Substitutions in a nanobody against a bacterial 4Fe-4S ferredoxin-type protein

The target was a bacterial protein containing a 4Fe-4S ferredoxin-type domain, a fold known for holding iron-sulfur clusters.

Target sequence: MSTEYGISFLKEKCIQCHGCEVACKSWRGVESGVRWRRVDNIWHGSYPMVTSASASIACMHCVEPACVEVCPEGAIEKRALDGIVVVDSDACSGCQVCLDACPFEVPQFGVDGKMQKCDLCISAIDMDSETPPCVATCPTKALLFGQMESEEKAGEERSMRSDRS

Starting nanobody sequence: QVQLVESGGGLVQAGGSLRLSCAASGYTSSILGEGWFRQAPGKEREGVAAMYFKTGSTLYADSVKGRFTISRDKGKNTVYLQMDSLKPEDTATYYCAADYTTSSHYYRSQWGQGTQVTVSS

This is the structural model for those sequences.
Amino acid sequence: MSTEYGISFLKEKCIQCHGCEVACKSWRGVESGVRWRRVDNIWHGSYPMVTSASASIACMHCVEPACVEVCPEGAIEKRALDGIVVVDSDACSGCQVCLDACPFEVPQFGVDGKMQKCDLCISAIDMDSETPPCVATCPTKALLFGQMESEEKAGEERSMRSDRS
Amino acid sequence: QVQLVESGGGLVQAGGSLRLSCAASGYTSSILGEGWFRQAPGKEREGVAAMYFKTGSTLYADSVKGRFTISRDKGKNTVYLQMDSLKPEDTATYYCAADYTTSSHYYRSQWGQGTQVTVSS
């Protein structure tokens, strides 16, 4: 059993403003054409009884990350204590197998051809006292940052997967 | 880089106690926490106990709850694992590991070399 960092998404509170994806891209300096966090809009029903569901999607830092398992270079690691999934870009060959394996289509590839994605801002914030900019900018608090148990995180993964199907 | 050195392993009879130490040196200011992991021959490495430094929060594997206690001497940059009521099933190489909160080029977990614990019946 472990307590791991993660970001929960409360879809009922999301107003589709895209502030989280812009804040992440701007604060982290994410290159053109790449998004580590993105908002997808999903429409249900038929006019005029239409509802929308939005998914703010980034790396879930999965309990059992498929990307770690399939990486032929061992470039992707789930960290021992905090559970953050990290990428060693020097080891990455750019083969994109991790994209094929990710149920959320999270892996991104920029100008250097190497895998990149959300890292929970481990290089940019003090995880115990600061909040990632995507969470901090959300006007309705649809994103929550903190530590969670493995079963709770697995529940977030199932919820995000369901919304996409 | 942080250097982690485990000590305190050895041979002990079932029901006995040992105290493992994990001394950290080098760049220690950005360590999120430290944990103990163990690996028996032919088995996968498993988590035993962890401590998160800012909150003081601790976690234990179910198999060691009530028998093992993780603690820290902040002044010595040393984390301890007190192991009581030892069982033959606890026989393994014990490793400490640390995660950084930040790193300019290096995010991987840092591991010690390990210390052997053998519990005889």

The site centered on the target's strand and loop from Glu77 to Asp82, where charged side chains flanked the hydrophobic Ala80 and Leu81. Asp88 and a loop around Ser123 and Asp126 extended it. Numbering is sequential along each chain and follows no antibody scheme.

Every structure and effect on binding described here was computed, and none was measured. Each variant was built on and compared with the template, meaning the best design up to that point. Substitutions were always in the nanobody.

1. Asp99 to Leu and Ser103 to Asn both altered CDR3. Asp99 had packed against the target's Arg79 and Leu81 and hydrogen-bonded to the backbone of Leu81 and Asp82, while Ser103 only grazed the target's Ser123. The variant was predicted to bind far more weakly than the template and was dropped. No reliable complex emerged, perhaps because a leucine side chain cannot form those hydrogen bonds.

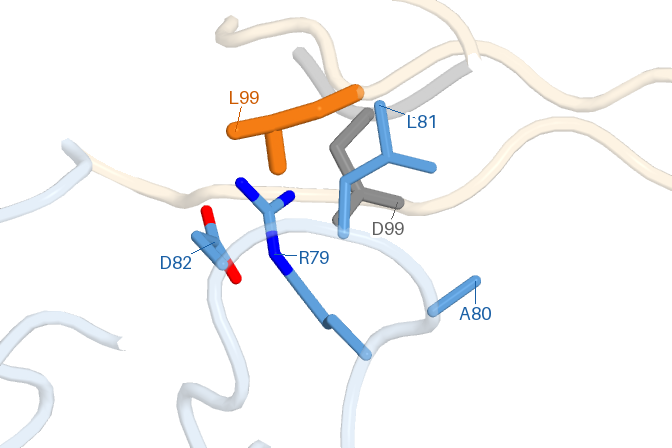
Asp99 to Leu, overlaid on the template's pose near target Arg79, Leu81 and Asp82, with the old side chain gray, the new one orange and target residues blue. The close-ups each come from a single predicted structure, whose polar contacts are dashed; some don't hold up in repeat predictions, and the text doesn't count them.

2. Leu32 to Asp in CDR1 was paired with Ser109 to Ile in CDR3. Leu32 had brushed the target's Asp82, and Ser109 had hydrogen-bonded to Glu77 and the Ala80 backbone. Modelled binding deteriorated sharply, leaving the template in place. The variant's position on the target was uncertain, but isoleucine lacks the bonding hydroxyl, and Asp32 might have repelled Asp82.

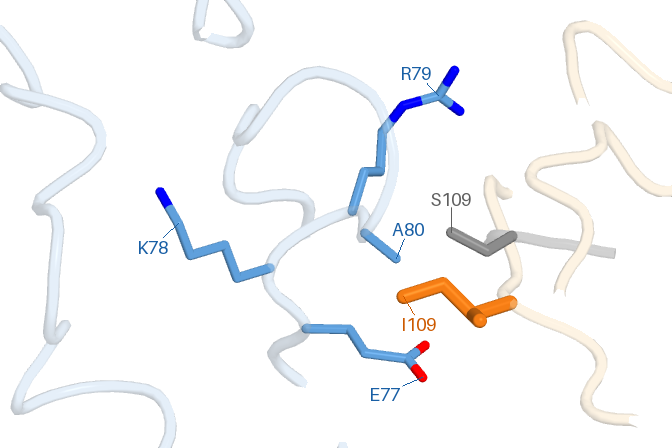
Ser109 to Ile beside target Glu77, Arg79 and Ala80.

3. This variant combined Gly35 to Arg, Leu59 to Val and Ser109 to Thr. Gly35 had lain at the edge of the target's Leu81, Leu59 had skimmed Met1 and Thr3, and Ser109 had bonded to Glu77 and Ala80. Computed affinity was much lower than the template's, and the variant was discarded. No dependable structure showed why, though fitting a long, charged arginine into a glycine's space seemed the most disruptive change.

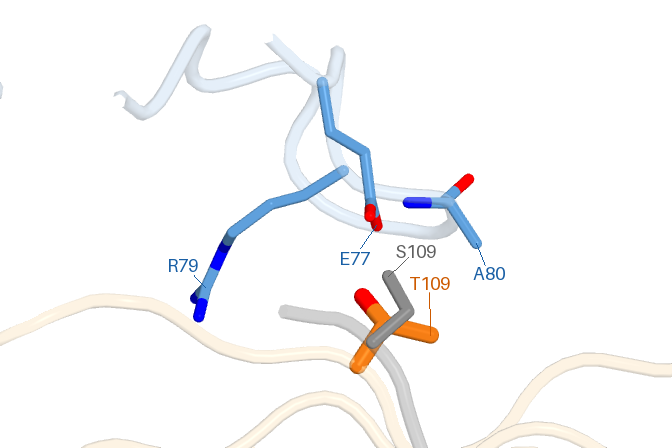
Ser109 to Thr, overlaid on the template's pose near target Glu77, Arg79 and Ala80.

4. Leu32 to Ile came with Tyr52 to Phe and Arg108 to Leu. Leu32 had lightly touched the target's Asp82, and Tyr52 had packed on Leu81 and bonded to its backbone. Arg108 had formed salt bridges with Glu77 and Asp88 and a hydrogen bond to the Gly74 backbone. Association was strongly disfavored in the prediction, so the template stayed. The new contacts were unresolved, but removing a positive charge from between acidic target residues was a plausible cause.

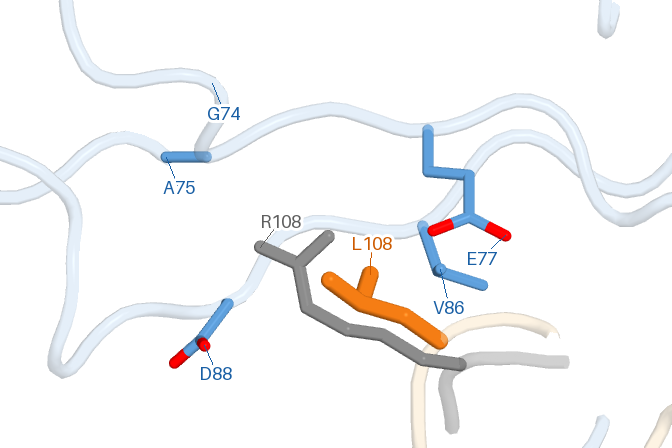
Arg108 to Leu among target Gly74, Glu77 and Asp88.

5. Gly33 to Gln, Tyr52 to Asp and Arg108 to Leu were made together. Gly33 had had marginal contact with the target's Leu81, Tyr52 had rested on that residue, and Arg108 had bridged Glu77 and Asp88. Predicted binding was far weaker, and none was kept. No credible arrangement was found. Besides losing the salt bridges, this variant probably put a negative charge against hydrophobic Leu81.

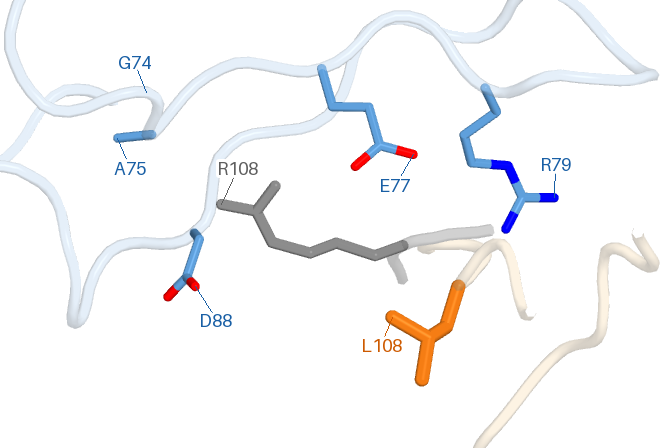
Arg108 to Leu, overlaid on the template's pose near target Gly74, Glu77 and Asp88.

6. The substitutions were Gly33 to Met, Leu59 to Asn and Asp99 to Asn. Gly33 had bordered the target's Leu81 and Leu59 its Met1 and Thr3, while Asp99 had bonded to the Leu81 and Asp82 backbone, close to Asp82's like charge. The variant was expected to bind on par with the template, which was retained. Met33 packed on Leu81 and Asn59 on Thr3, and Asn99 bonded to Asp82 and the Ala80 backbone. The nanobody's Tyr52 left Leu81 for Asp126 and Asp128, so gains and losses may have cancelled. Position 99 apparently could manage without a charge when it stayed short and polar.

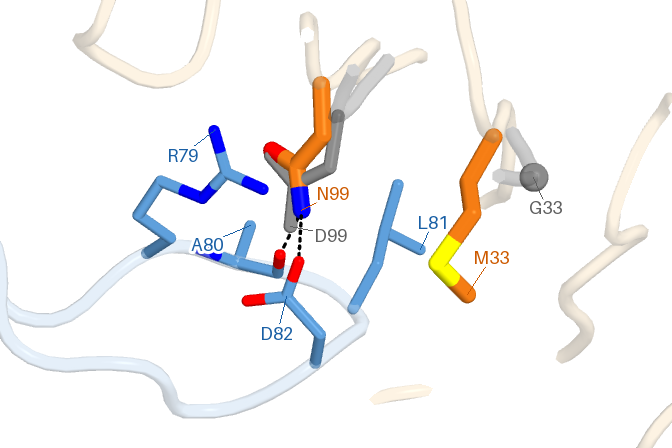
Asp99 to Asn and Gly33 to Met around target Arg79, Ala80, Leu81 and Asp82.

7. Glu34 to Tyr accompanied Tyr107 to Trp. Glu34 had scarcely reached the target's Leu81, whereas Tyr107 had packed against Val86, Ile122 and Ser123 and made a backbone hydrogen bond to Arg79. Binding probably deteriorated greatly, by the model's estimate, and the template stood. The complex could not be placed reliably, and either larger ring could have crowded the interface.

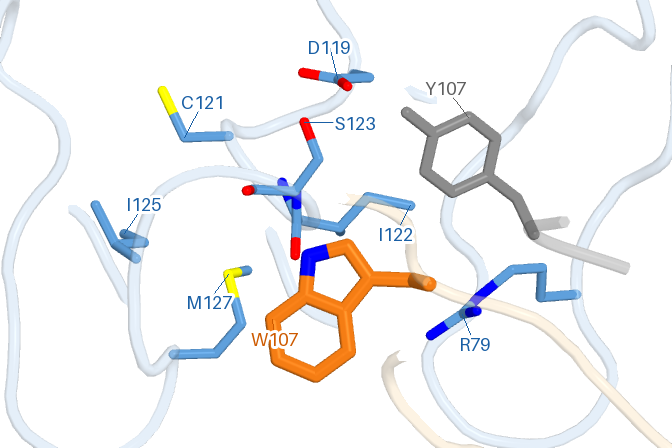
Tyr107 to Trp, overlaid on the template's pose near target Arg79, Ile122 and Ser123.

8. Lys54 to Ser in CDR2 was combined with Ser103 to Gly. Lys54 had formed a salt bridge with the target's Asp126, and Ser103 had just reached Ser123. Predicted affinity was higher, and this variant became the template. Ser54 hydrogen-bonded to Asp128, Gly103 remained peripheral, and the framework's Phe37 gained packing on the target's Met1. The salt bridge thus seemed dispensable, although neither substitution could be credited alone.

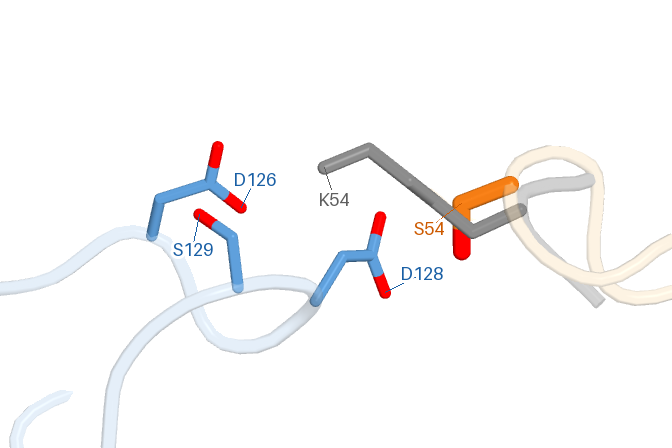
Lys54 to Ser beside target Asp126, Asp128 and Ser129.

9. Ser54 to Lys, a reversion, was paired with Ser109 to Thr. Ser54 had bonded to the target's Asp128, and Ser109 to Glu77 and Ala80. Modelled association was on par with that of the template, which remained unchanged. Lys54 regained the Asp126 salt bridge and packed on Asp128, while Thr109 kept serine's hydrogen bonds and added packing on Ala80. Threonine's hydroxyl presumably let it stand in for serine, suggesting that the other substitutions had caused the loss in variant 3.

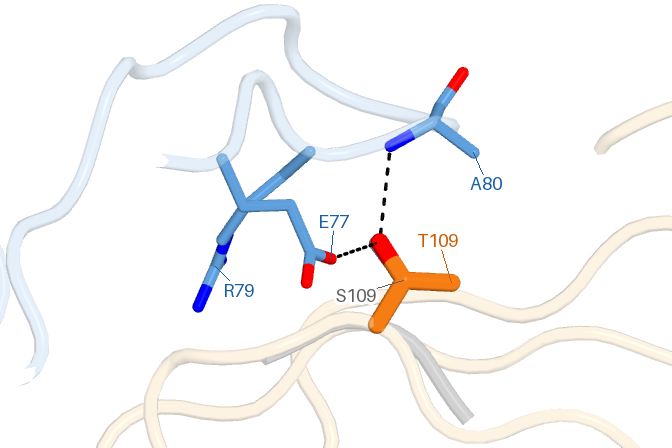
Ser109 to Thr beside target Glu77, Arg79 and Ala80.

10. Tyr52 to Phe was made along with Ser109 to Thr. Tyr52 had packed on the target's Leu81 and bonded to its backbone, and Ser109 had bonded to Glu77 and Ala80. Computed binding was stronger, and both substitutions entered the template. Phe52 lost the hydrogen bond but packed on Tyr5, Leu81 and Asp82, while Thr109 again added packing on Ala80. Without a hydroxyl, the ring may have settled better against this partly hydrophobic patch, though its effect was not isolated.

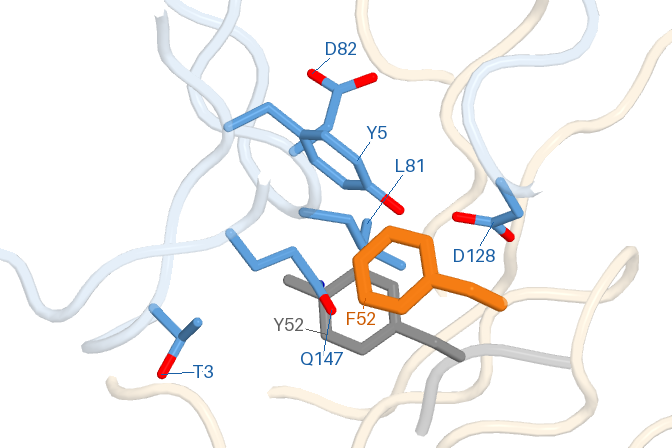
Tyr52 to Phe among target Tyr5, Leu81 and Asp82.

11. Thr55 to Ser was paired with Tyr106 to Lys. Thr55 had had no consistent contact with the target, and Tyr106 had only brushed its Arg79. The variant was predicted to bind much more weakly and was set aside. No trustworthy complex resulted, and the old contacts did not explain why. Tyr106 may have supported the shape of CDR3.

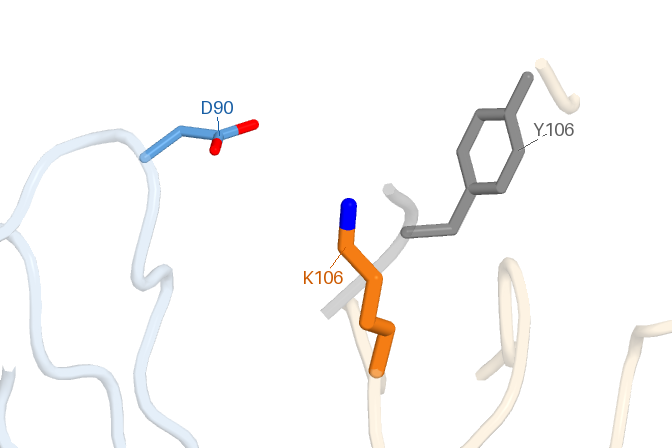
Tyr106 to Lys, overlaid on the template's pose near target Asp90.

12. Ala50 to Asp came with Asp99 to Glu. Ala50 had packed on the target's Met1, and Asp99, in this template, had a salt bridge to Arg79 as well as its bonds to the loop backbone. Modelled binding deteriorated severely, and neither was adopted. With the structure uncertain, the cause could have been a charge beside hydrophobic Met1 or a glutamate too long for the backbone bonds.

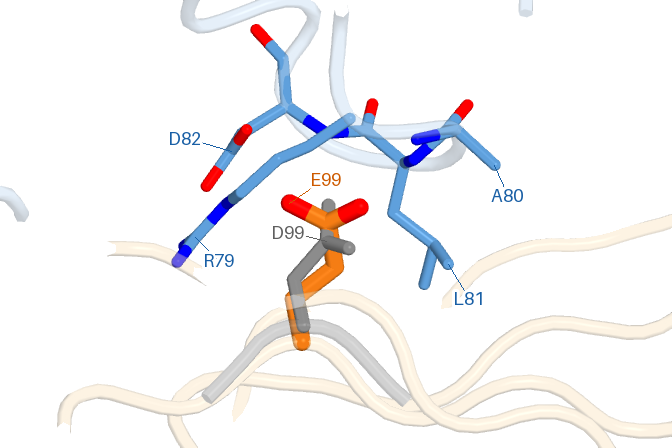
Asp99 to Glu, overlaid on the template's pose near target Arg79, Leu81 and Asp82.

13. Phe52 to Leu was combined with Thr102 to Ile. Phe52 had lain against the target's Tyr5, Leu81 and Asp82, and Thr102 had been in slight contact with Ser123. Expected affinity was far lower, so the template was kept. The model gave no firm placement. Leucine may have covered the patch less well than a flat ring, or isoleucine may have disturbed CDR3.

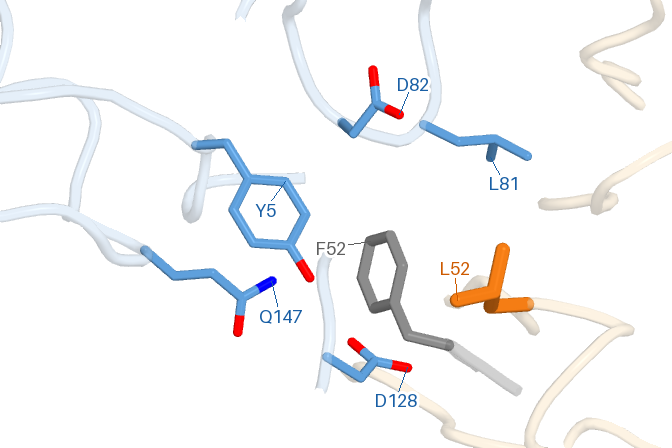
Phe52 to Leu among target Tyr5, Leu81 and Asp82.

14. Leu59 to Arg was joined by Arg108 to Gln. Leu59 had by now packed on the target's Met1 and Thr3, and Arg108 had held Glu77, Asp88 and the Gly74 backbone. Association was predicted to be heavily disfavored, and the variant was dropped. No convincing complex formed. Glutamine is polar but cannot make salt bridges, which again pointed to the charge at 108, although bulky Arg59 could have contributed.

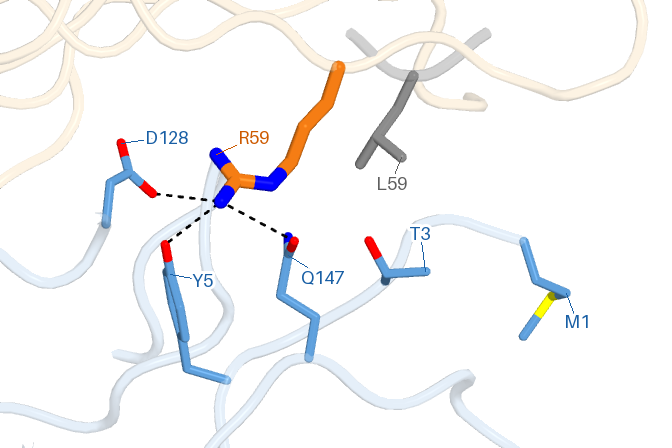
Leu59 to Arg near target Met1, Thr3 and Tyr5.

15. Leu32 to Pro accompanied Asp99 to Leu. Leu32 had grazed the target's Asp82 and Met127, and Asp99 had engaged Arg79, Leu81 and Asp82. Computed binding was far weaker, and the template carried on. The interface was ill defined. As in variant 1, leucine removed the polar group at 99, and proline may also have bent CDR1.

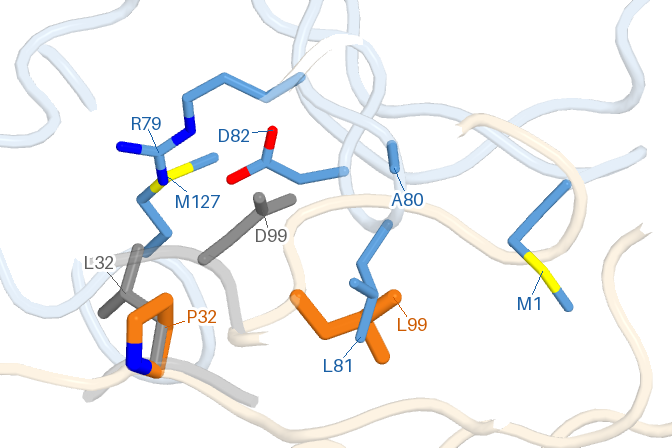
Asp99 to Leu and Leu32 to Pro, overlaid on the template's pose near target Arg79, Leu81, Asp82 and Met127.

16. Phe52 to Arg was paired with Asp99 to Phe. Both original residues had packed on the target's Leu81 and Asp82, with Phe52 also touching Tyr5 and Asp99 pairing with Arg79. The variant was expected to bind far more weakly and was not taken forward. It had no well-defined position on the target. A charge replacing the ring and a ring replacing the hydrogen-bond acceptor probably mismatched both spots.

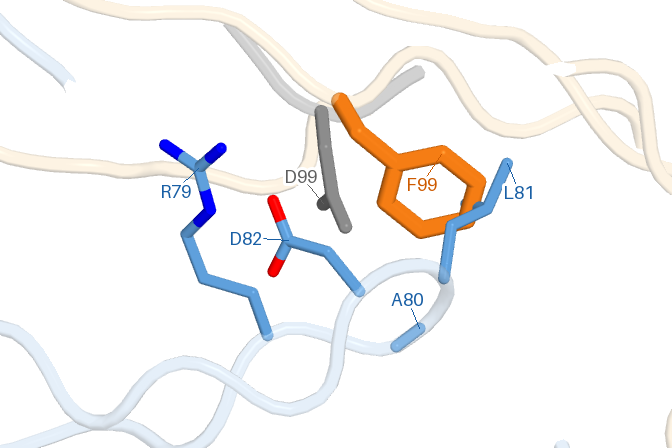
Asp99 to Phe, overlaid on the template's pose near target Arg79, Leu81 and Asp82.

17. Phe53 to His came with the reversions Ser54 to Lys and Gly103 to Ser. Phe53 and Gly103 had lacked persistent target contacts, while Ser54 had packed on Asp128. Predicted binding improved, and the variant became the template. Lys54 packed on and hydrogen-bonded to the target's Met127 and Asp128, and the nanobody's Thr55 gained a hydrogen bond to Gln147. His53 barely reached Asp128, and Ser103 skimmed Ile122 and Ser123. Since restoring Lys54 had brought no gain in variant 9, the benefit may have depended on its neighbors in CDR2.

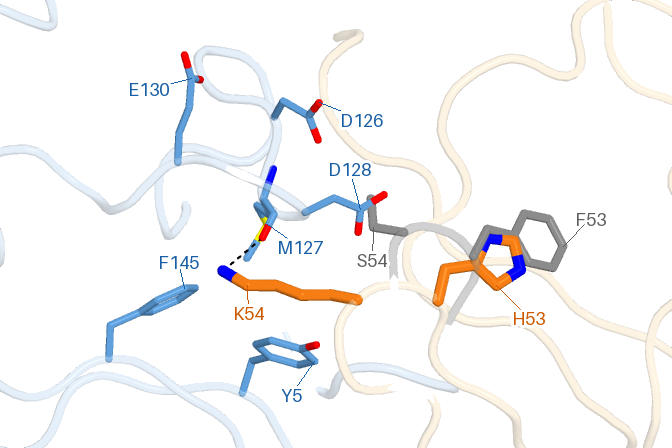
Ser54 to Lys and Phe53 to His near target Asp126, Met127 and Asp128.

Variant 17 was the best design overall, with a confidently modelled interface and far better predicted binding than the starting nanobody. Its net substitutions were Tyr52 to Phe, Phe53 to His and Ser109 to Thr.

Final nanobody sequence: QVQLVESGGGLVQAGGSLRLSCAASGYTSSILGEGWFRQAPGKEREGVAAMFHKTGSTLYADSVKGRFTISRDKGKNTVYLQMDSLKPEDTATYYCAADYTTSSHYYRTQWGQGTQVTVSS

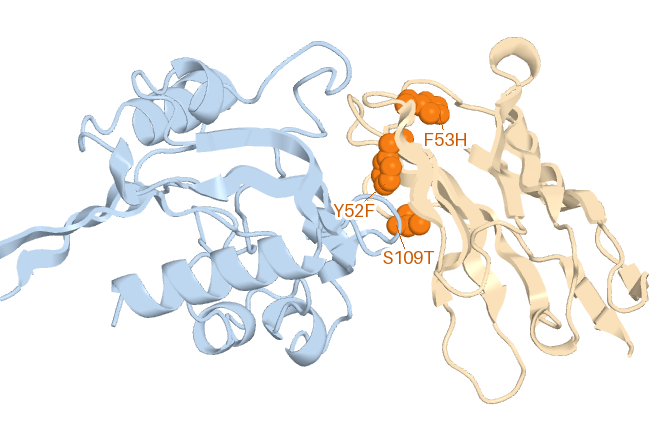
The final complex, with the target pale blue, the nanobody pale orange and side chains that differ from the start as orange spheres.

The predictions favored a binder whose CDR3 gripped the target from Glu77 to Asp82, though every variant carried several substitutions and these preferences are inferences. Position 99 called for a short polar side chain, Asp or Asn, to bond with that loop. Position 108 suited arginine, facing Glu77 and Asp88, and position 109 a small hydroxyl-bearing residue, Thr or Ser, next to Glu77 and Ala80. Tyr107 lay along Arg79 and Val86, while the framework's Phe37 and Trp111 covered Ala80.

In CDR2, the predictions favored an aromatic ring at 52, with Phe against the target's Tyr5 and Leu81 in the best designs. Position 54 accepted Lys or Ser beside the acidic loop around Asp128, and the hydroxyl-bearing Thr55 and Ser57 bonded to Gln147.

The changes to avoid, on these predictions, were longer or nonpolar residues at 99, loss of the charge at 108, loss of the hydroxyl at 109 and nonaromatic residues at 52. Added bulk at 35 or 107, a charge at 50 and replacement of Leu32 or Tyr106 also appeared only in variants predicted to bind far more weakly.